# Nanobody replacements against a bacterial thioredoxin family protein

The target was a bacterial thioredoxin family protein, possibly a single domain of it: MQFIVYTKKGDAMTMAIVGQIRSLLSGKGLTAQVQLVDDPNLLAMNGIESTPTVVLDGMPICQGYIPSRTELERAVDRQIKALASRDHDKEESSSLYGQNRRR

The starting binder was a 122-residue nanobody (VHH): QVQLVESGGGLVQAGGSLRLSCAASGSTSNIEFMGWYRQAPGKQRELVAVIASSGSPNYADSVEGRSTISSDNAKNTVYLQLSSLKPEDTAVYYCNADVDPGGYSGRLDAYWGQGTQVTVSS

Predicted complex (target, then binder):
């Protein structure tokens, strides 16, 4: 799981966004990579038209505003469920008495 | 690699004050910002305050006006001064550092201390 925070260099609200992400991850017992991008060329290359923009695993959580804790939590919860469904599908195909089981 | 050592926790009466310290050691030149978090029993860990290497602070609403975060970059140490303490400020307080190992915009590696207990009696 990876967060990318697109921001302008020196934007004081960047620390608050990263702090909220850290608080949320710790409260859920999760780890994730956090990447900070403030290079105008990288913003342009990634099609970032407004800042701050927060992206979780390629999916934008917010564009051009600071996300609420609720928005971050909903996005993380959706991503956890998506990852768990992927793992469950793998387990059904390969587990339980070592035989092919119904999916 | 960054190591963080918290100190200054303890038992304090309501209305009192406490100063927490966090000393960073190791590869400290790439620290982007440091912060304080707390976790009360049965609650999620929450941000308290964060400070950039430039000295610019940011505070959670729950402690704004009752806390001051400051840094001594020569000592790689960050301080959290808490005042007008309430029993609801009782928690384990954790220091955090976010480090950019490349020295330019990129991955932030998180480091945590072991925590220091603050207990506010009524």
């Amino acid at each position: 799981m990876q967060f990318i925070v697109y921001t302008k260099k020196g934007d004081a609200m960047t620390m608050a966004i990263v702090g909220q992400i850290r608080s949320l991850l710790s409260g859920k017992g999760l780890t994730a990579q956090v990447q900070l991008v403030d290079d105008p060329n990288l913003l342009a290359m990634n099609g970032i038209e407004s800042t701050p923009t927060v992206v979780l695993d390629g999916m934008p959580i917010c564009q051009g505003y600071i996300p609420s804790r609720t928005e971050l939590e909903r996005a993380v919860d959706r991503q956890i469920k998506a990852l768990a469904s992927r793992d469950h599908d793998k387990e059904e195909s390969s587990s339980l008495y070592g035989q092919n089981r119904r999916r | 690699q960054v190591q963080l050592v918290e100190s200054g926790g303890g038992l304090v009466q309501a209305g009192g004050s406490l100063r927490l310290s966090c000393a960073a050691s190791g590869s400290t030149s790439n620290i982007e910002f440091m912060g304080w978090y707390r976790q009360a029993p049965g609650k999620q860990r929450e941000l308290v305050a964060v400070i950039a290497s430039s000295g610019s602070p940011n505070y959670a609403d729950s402690v704004e006006g009752r806390s001051t975060i400051s840094s001594d970059n020569a000592k790689n140490t960050v301080y959290l001064q808490l005042s007008s303490l309430k029993p609801e400020d009782t928690a384990v307080y954790y220091c955090n550092a976010d480090v950019d190992p490349g020295g330019y915009s990129g991955r932030l590696d998180a480091y945590w201390g072991q925590g220091t207990q603050v207990t506010v009696s009524s």

The site on the target combined a helical face, including M15, V18, G19, R22, S23 and S26, with a neighbouring strand from Q33 to L36. The nanobody met the helix through its framework and CDR loops, and reached the strand with CDR3. Residues are numbered sequentially along each chain, without an antibody numbering scheme.

Every structure here, and every gain, loss or lack of change, was computed rather than measured. Each trial was built on and compared with the reference, the best design up to that point.

## 1. F33V and R107Q

Together, F33V in CDR1 and R107Q in CDR3 lowered predicted affinity. The binder's F33 had rested against the target's M15, while R107 only grazed the target strand. Valine is much shorter than phenylalanine and may have left the methionine uncovered, but the variant could not be placed reliably and neither replacement was tested alone.

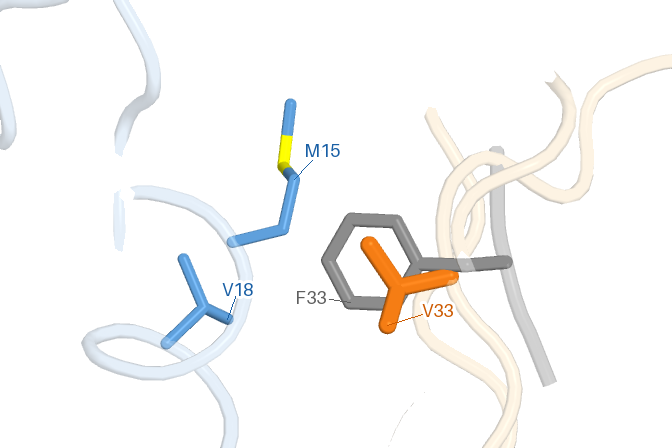
F33V beside the target's M15 and V18, with the old side chain gray, the new one orange and target residues blue. Here and below, any dashes link polar atoms that lie close in one sampled model; the discussion ignores those that don't recur across predictions.

## 2. I51L and N58G

The CDR2 pair I51L and N58G gave a poorer predicted binder, with no dependable model of the complex. Both original residues were peripheral: I51 brushed the target's M15, and N58 its A12, M15 and A16. Such light contacts did not explain the decline.

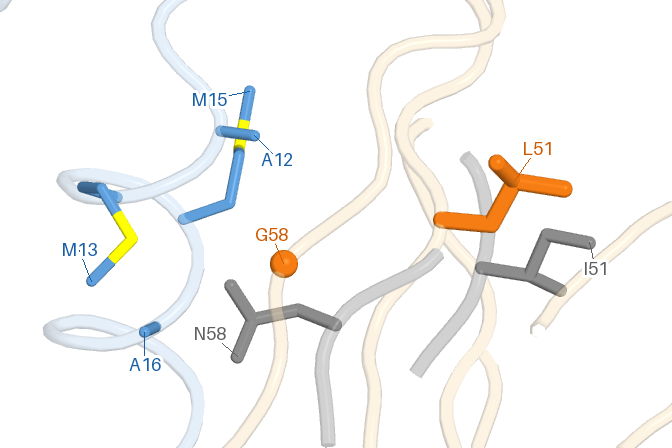
N58G and I51L near the target's A12, M13, M15 and A16.

## 3. L108K

With L108K in CDR3, the nanobody was less likely to bind, by the model. The leucine had nestled against the target's V18, V34 and L36, while its backbone hydrogen-bonded to R22 and to the backbone of V34. The variant's position was uncertain. Lysine would bring a positive charge into this greasy patch, close to the target's arginine, which probably suited it badly.

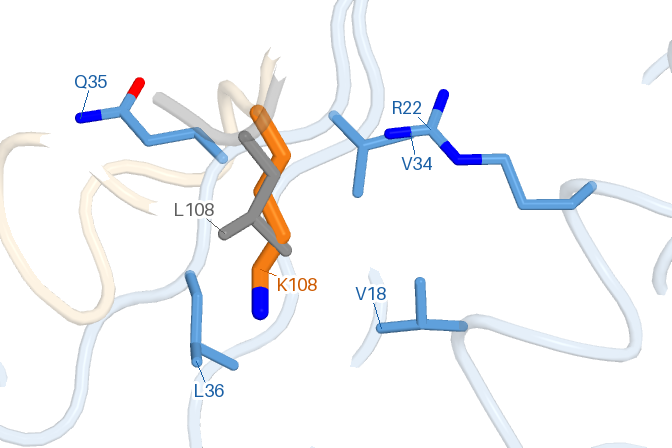
L108K laid onto the earlier design's pose, with the target's V18, R22, V34, Q35 and L36.

## 4. S56V and S105L

S56V in CDR2 and S105L in CDR3 were predicted to be neutral as a pair. Like the serines before them, both larger side chains only skimmed the target, V56 at its A12 and M15 and L105 at its Q35 and L36. The added hydrophobic surface apparently found little to cover. New hydrogen bonds from the binder's Q44 and R45 to the target's E73 and R69, respectively, brought no net benefit, and the reference was kept.

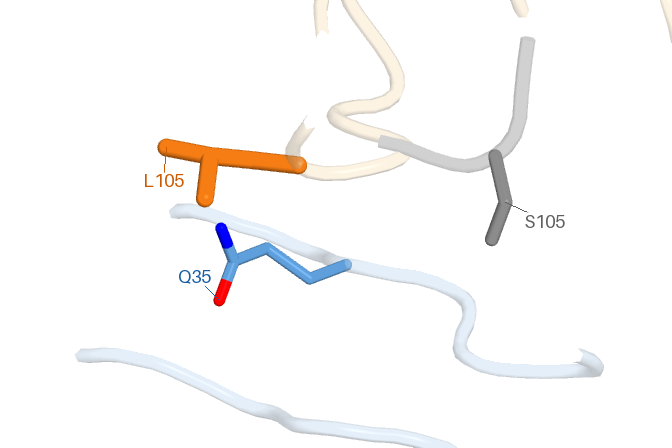
S105L beside the target's Q35, with the old binder laid onto the new pose.

## 5. L108G and A110G

The CDR3 variant carrying L108G and A110G was expected to be a weaker binder. It had no side chain to fill the target's V18, V34 and L36 patch, and lacked the methyl group that A110 had laid against the target's R22. Lost packing and a floppier loop could both explain why no reliable arrangement emerged.

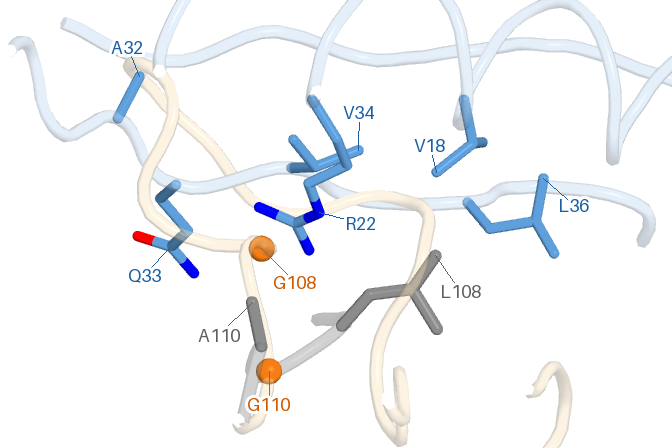
L108G and A110G laid onto the earlier design's pose, with the target's V18, R22, A32, Q33, V34 and L36.

## 6. D98E and A110E

Combining D98E and A110E in CDR3 was predicted to be deleterious. Both positions had faced the target's R22, D98 through a salt bridge and A110 through close packing. Extra negative charge might seem to suit an arginine, but the complex was no longer modelled convincingly. Crowding or repulsion between the glutamates was possible, though this trial could not separate their effects.

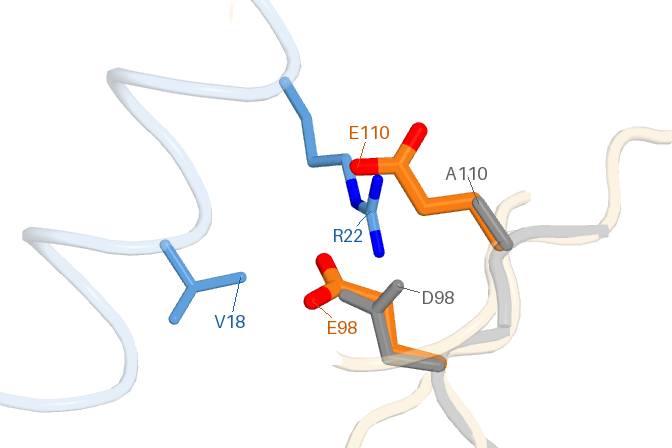
D98E and A110E laid onto the earlier design's pose, with the target's V18 and R22.

## 7. D109E

Predicted affinity was lower after D109E in CDR3. The aspartate had made only glancing contact with the target's R22, and glutamate kept its charge, yet the variant had no trustworthy placement. The contacts offered no explanation, although the shorter side chain may have helped shape the loop.

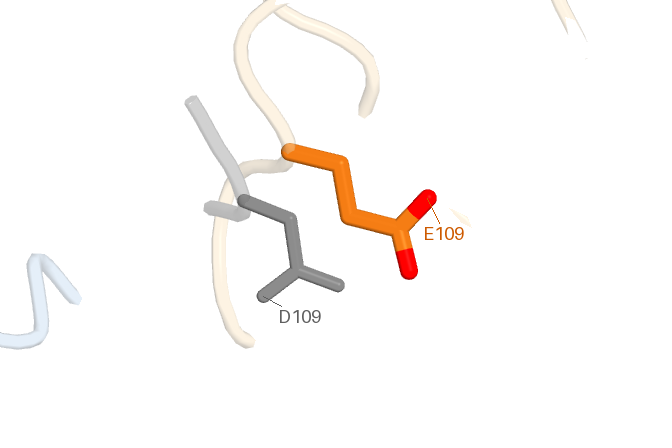
D109E, with no target residue close enough to be drawn.

## 8. L108T

L108T made a poorer predicted binder, whose position on the target was unresolved. Threonine is shorter than leucine, branches next to the backbone and carries a hydroxyl. It probably filled the hydrophobic space between the target's V18, V34 and L36 less well.

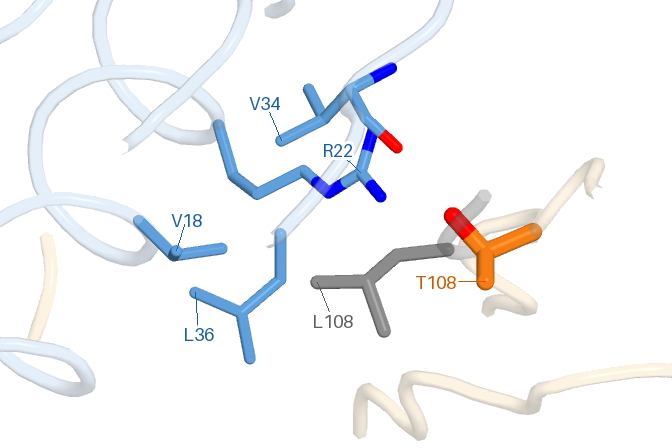
L108T laid onto the earlier design's pose, with the target's V18, R22, V34 and L36.

## 9. I51L

On its own, I51L left the nanobody less likely to bind, by the model, again without a reliable complex. It could therefore have accounted for trial 2, leaving the effect of N58G unknown. Since I51 hardly reached the target's M15, its shape may have mattered more for supporting CDR2 than for direct contact.

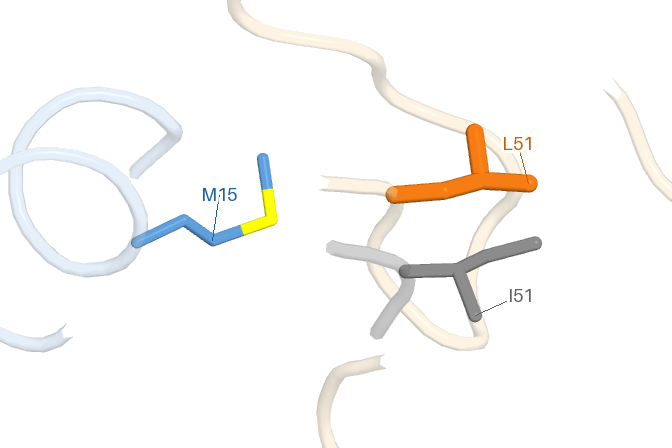
I51L near the target's M15.

## 10. D98E

D98E alone raised predicted affinity greatly and became the reference. The glutamate kept the salt bridge to the target's R22 and also packed against R22 and V18. Elsewhere, the binder's S105 gained a backbone hydrogen bond to the target's Q35, while the binder's Y37 lost its packing on the target's S23.

The extra methylene probably let the acid meet the arginine in a snugger fit. The result also pointed to A110E, alone or by clashing with E98, as the difficulty in trial 6.

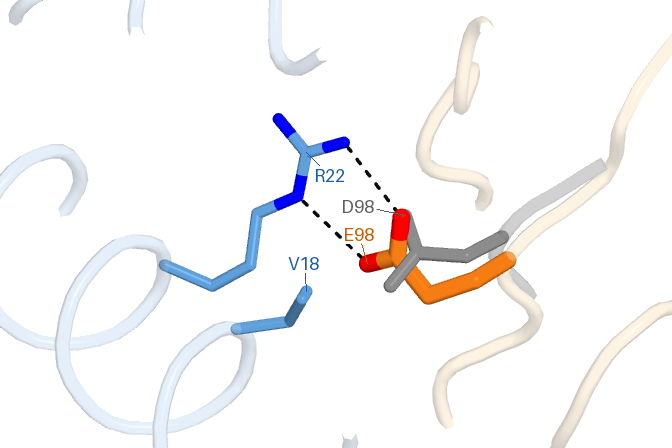
D98E with the target's V18 and R22.

## 11. L108V

The L108V variant was expected to be a much weaker binder and could not be positioned with confidence. Valine kept the hydrophobic character but lacked leucine's reach toward the target's V18, V34 and L36. Alongside the lysine and threonine results, this suggested that the patch required the right length and shape as well as a nonpolar side chain.

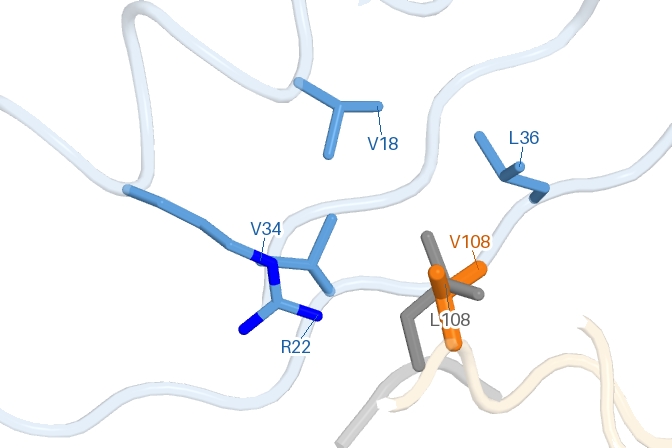
L108V with the target's V18, R22, V34 and L36.

## 12. N58W and R107I

N58W in CDR2 with R107I in CDR3 left predicted affinity about the same. Light touches became real packing: W58 lay against the target's M13 and A16, and I107 against its Q33 and Q35. The binder's L47 also reached the target's A16. However, the binder's R45 and L108 lost packing on the target's S26 and V34, respectively. Gains at the rim may have been offset by these losses, and the pair was not carried forward.

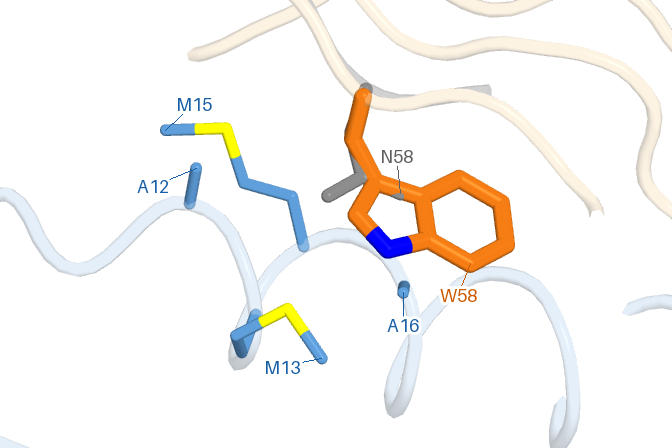
N58W with the target's A12, M13, M15 and A16.

## 13. E98D and G106S

E98D and G106S, both in CDR3, were together predicted to be strongly deleterious. The aspartate retained the salt bridge to the target's R22 but lost the packing on V18 and R22. S106 kept glycine's backbone hydrogen bond with the target's L36 and added packing there. Elsewhere, the binder's Q44 met the target's G27, but the binder's F33 lost the target's V18, and its S105 the bond to Q35.

Undoing trial 10 was the likeliest cause, though a cost from G106S could not be excluded.

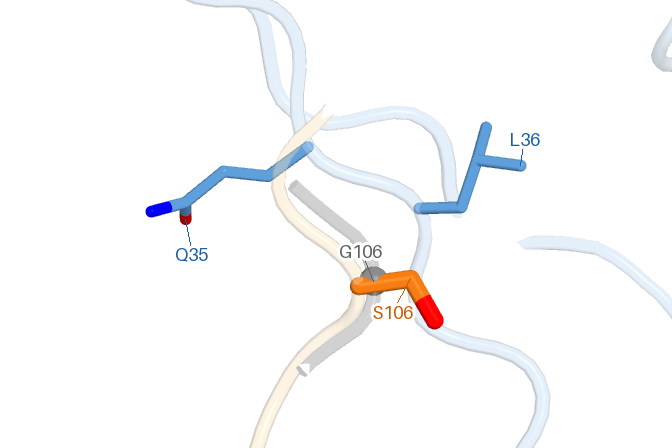
G106S with the target's Q35 and L36.

## 14. A110Y

A110Y gave a far poorer predicted binder, with no credible model of the complex. Alanine had sat closely against the target's R22. Tyrosine can stack on arginine, but here there was probably no room for the ring. With the glycine and glutamate variants, this was consistent with a space suited to a methyl group.

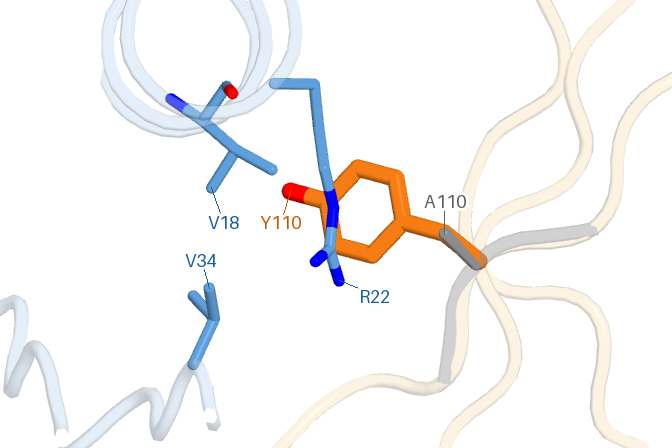
A110Y laid onto the earlier design's pose, with the target's V18, R22 and V34.

## 15. G106A and L108A

With G106A and L108A, the nanobody was much less likely to bind, by the model, and its placement was uncertain. G106 and L108 had paired backbone to backbone with the target's L36 and V34, respectively. Alanine can form the same bonds, but at 108 it could not fill the hydrophobic patch. That fitted the earlier leucine replacements, while the share of G106A stayed unknown.

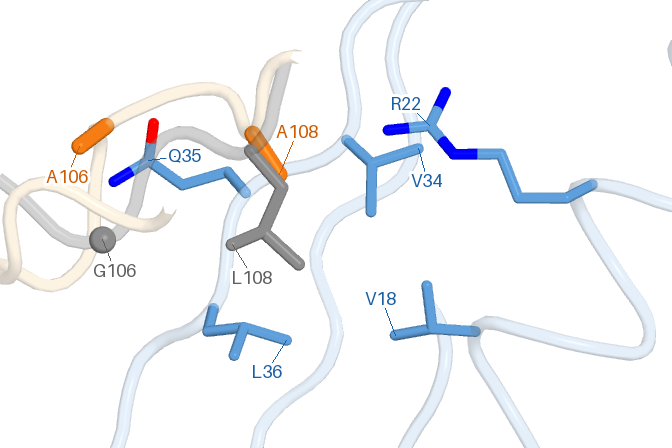
L108A and G106A laid onto the earlier design's pose, with the target's V18, R22, V34, Q35 and L36.

## 16. S56F and S105G

Predicted affinity fell sharply with S56F and S105G, and no reliable complex was obtained. S56 had only brushed the target's M15, whereas S105 had made a backbone hydrogen bond to the target's Q35. Both positions had tolerated larger residues in trial 4. Phenylalanine may have been too bulky, or glycine may have loosened CDR3, but the contacts did not settle which.

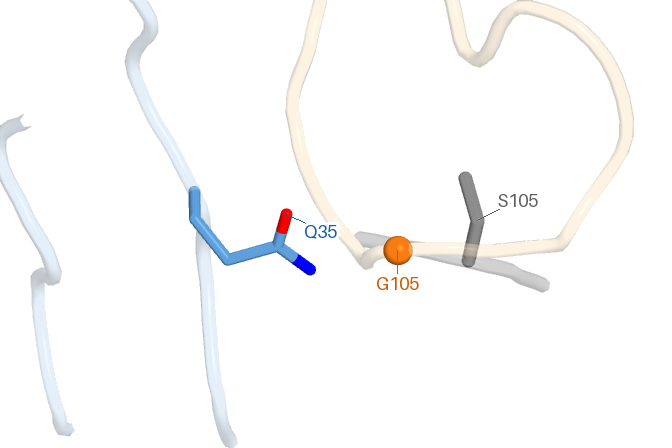
S105G laid onto the earlier design's pose, with the target's Q35.

## 17. F33W and S105T

F33W with S105T was expected to be a stronger binder and became the reference. The tryptophan kept phenylalanine's packing on the target's M15 and V18 and extended it to L36. T105 preserved the backbone hydrogen bond to the target's Q35, while the binder's E98 gave up its packing on V18. A larger ring bridging helix and strand was a plausible source of the gain, but neither replacement was isolated.

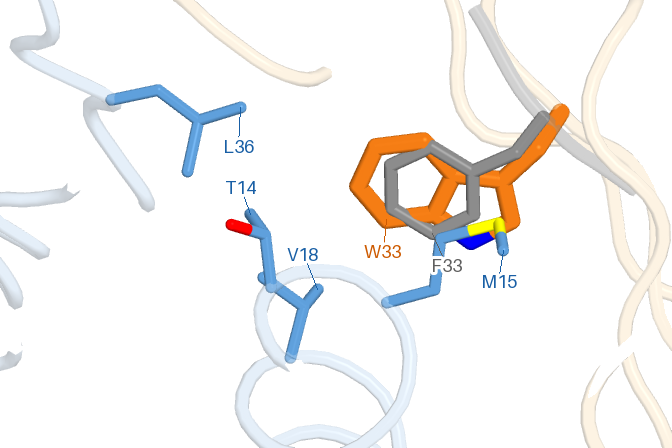
F33W with the target's T14, M15, V18 and L36.

## The best design and what the target favored

The best design carried F33W, D98E and S105T. It was a far better predicted binder than the start, with a confidently modelled interface: QVQLVESGGGLVQAGGSLRLSCAASGSTSNIEWMGWYRQAPGKQRELVAVIASSGSPNYADSVEGRSTISSDNAKNTVYLQLSSLKPEDTAVYYCNAEVDPGGYTGRLDAYWGQGTQVTVSS

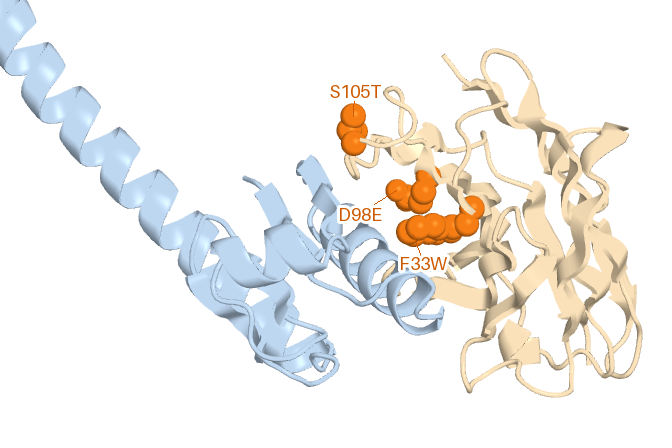
The whole final complex, with the target pale blue, the binder pale orange and side chains that differ from the start as orange spheres.

The predictions favored close hydrophobic cover of the target's M15, V18, V34 and L36. On the binder, that meant leucine at 108, where every alternative tried fared worse, and a large aromatic at 33, with V50 and A52 also covering the methionine.

The target's R22 was the polar centre of the site. It was best served by glutamate at binder position 98, the largest isolated gain, with a small alanine at 110 and with Y37 and W112 packed alongside. The binder's T105, G106 and L108 held the target strand through backbone hydrogen bonds, and its framework Q44, R45 and L47 bonded to the target's R69, S26 and S23, respectively.

The predictions argued against shortening or charging binder position 108, enlarging 110, and making even the conservative replacements I51L and D109E. Paired additions of hydrophobic bulk at the rim, at 56 and 105 or at 58 and 107, brought no predicted advantage. What they favored was a closer fit around the target's arginine and the hydrophobic patch beside it.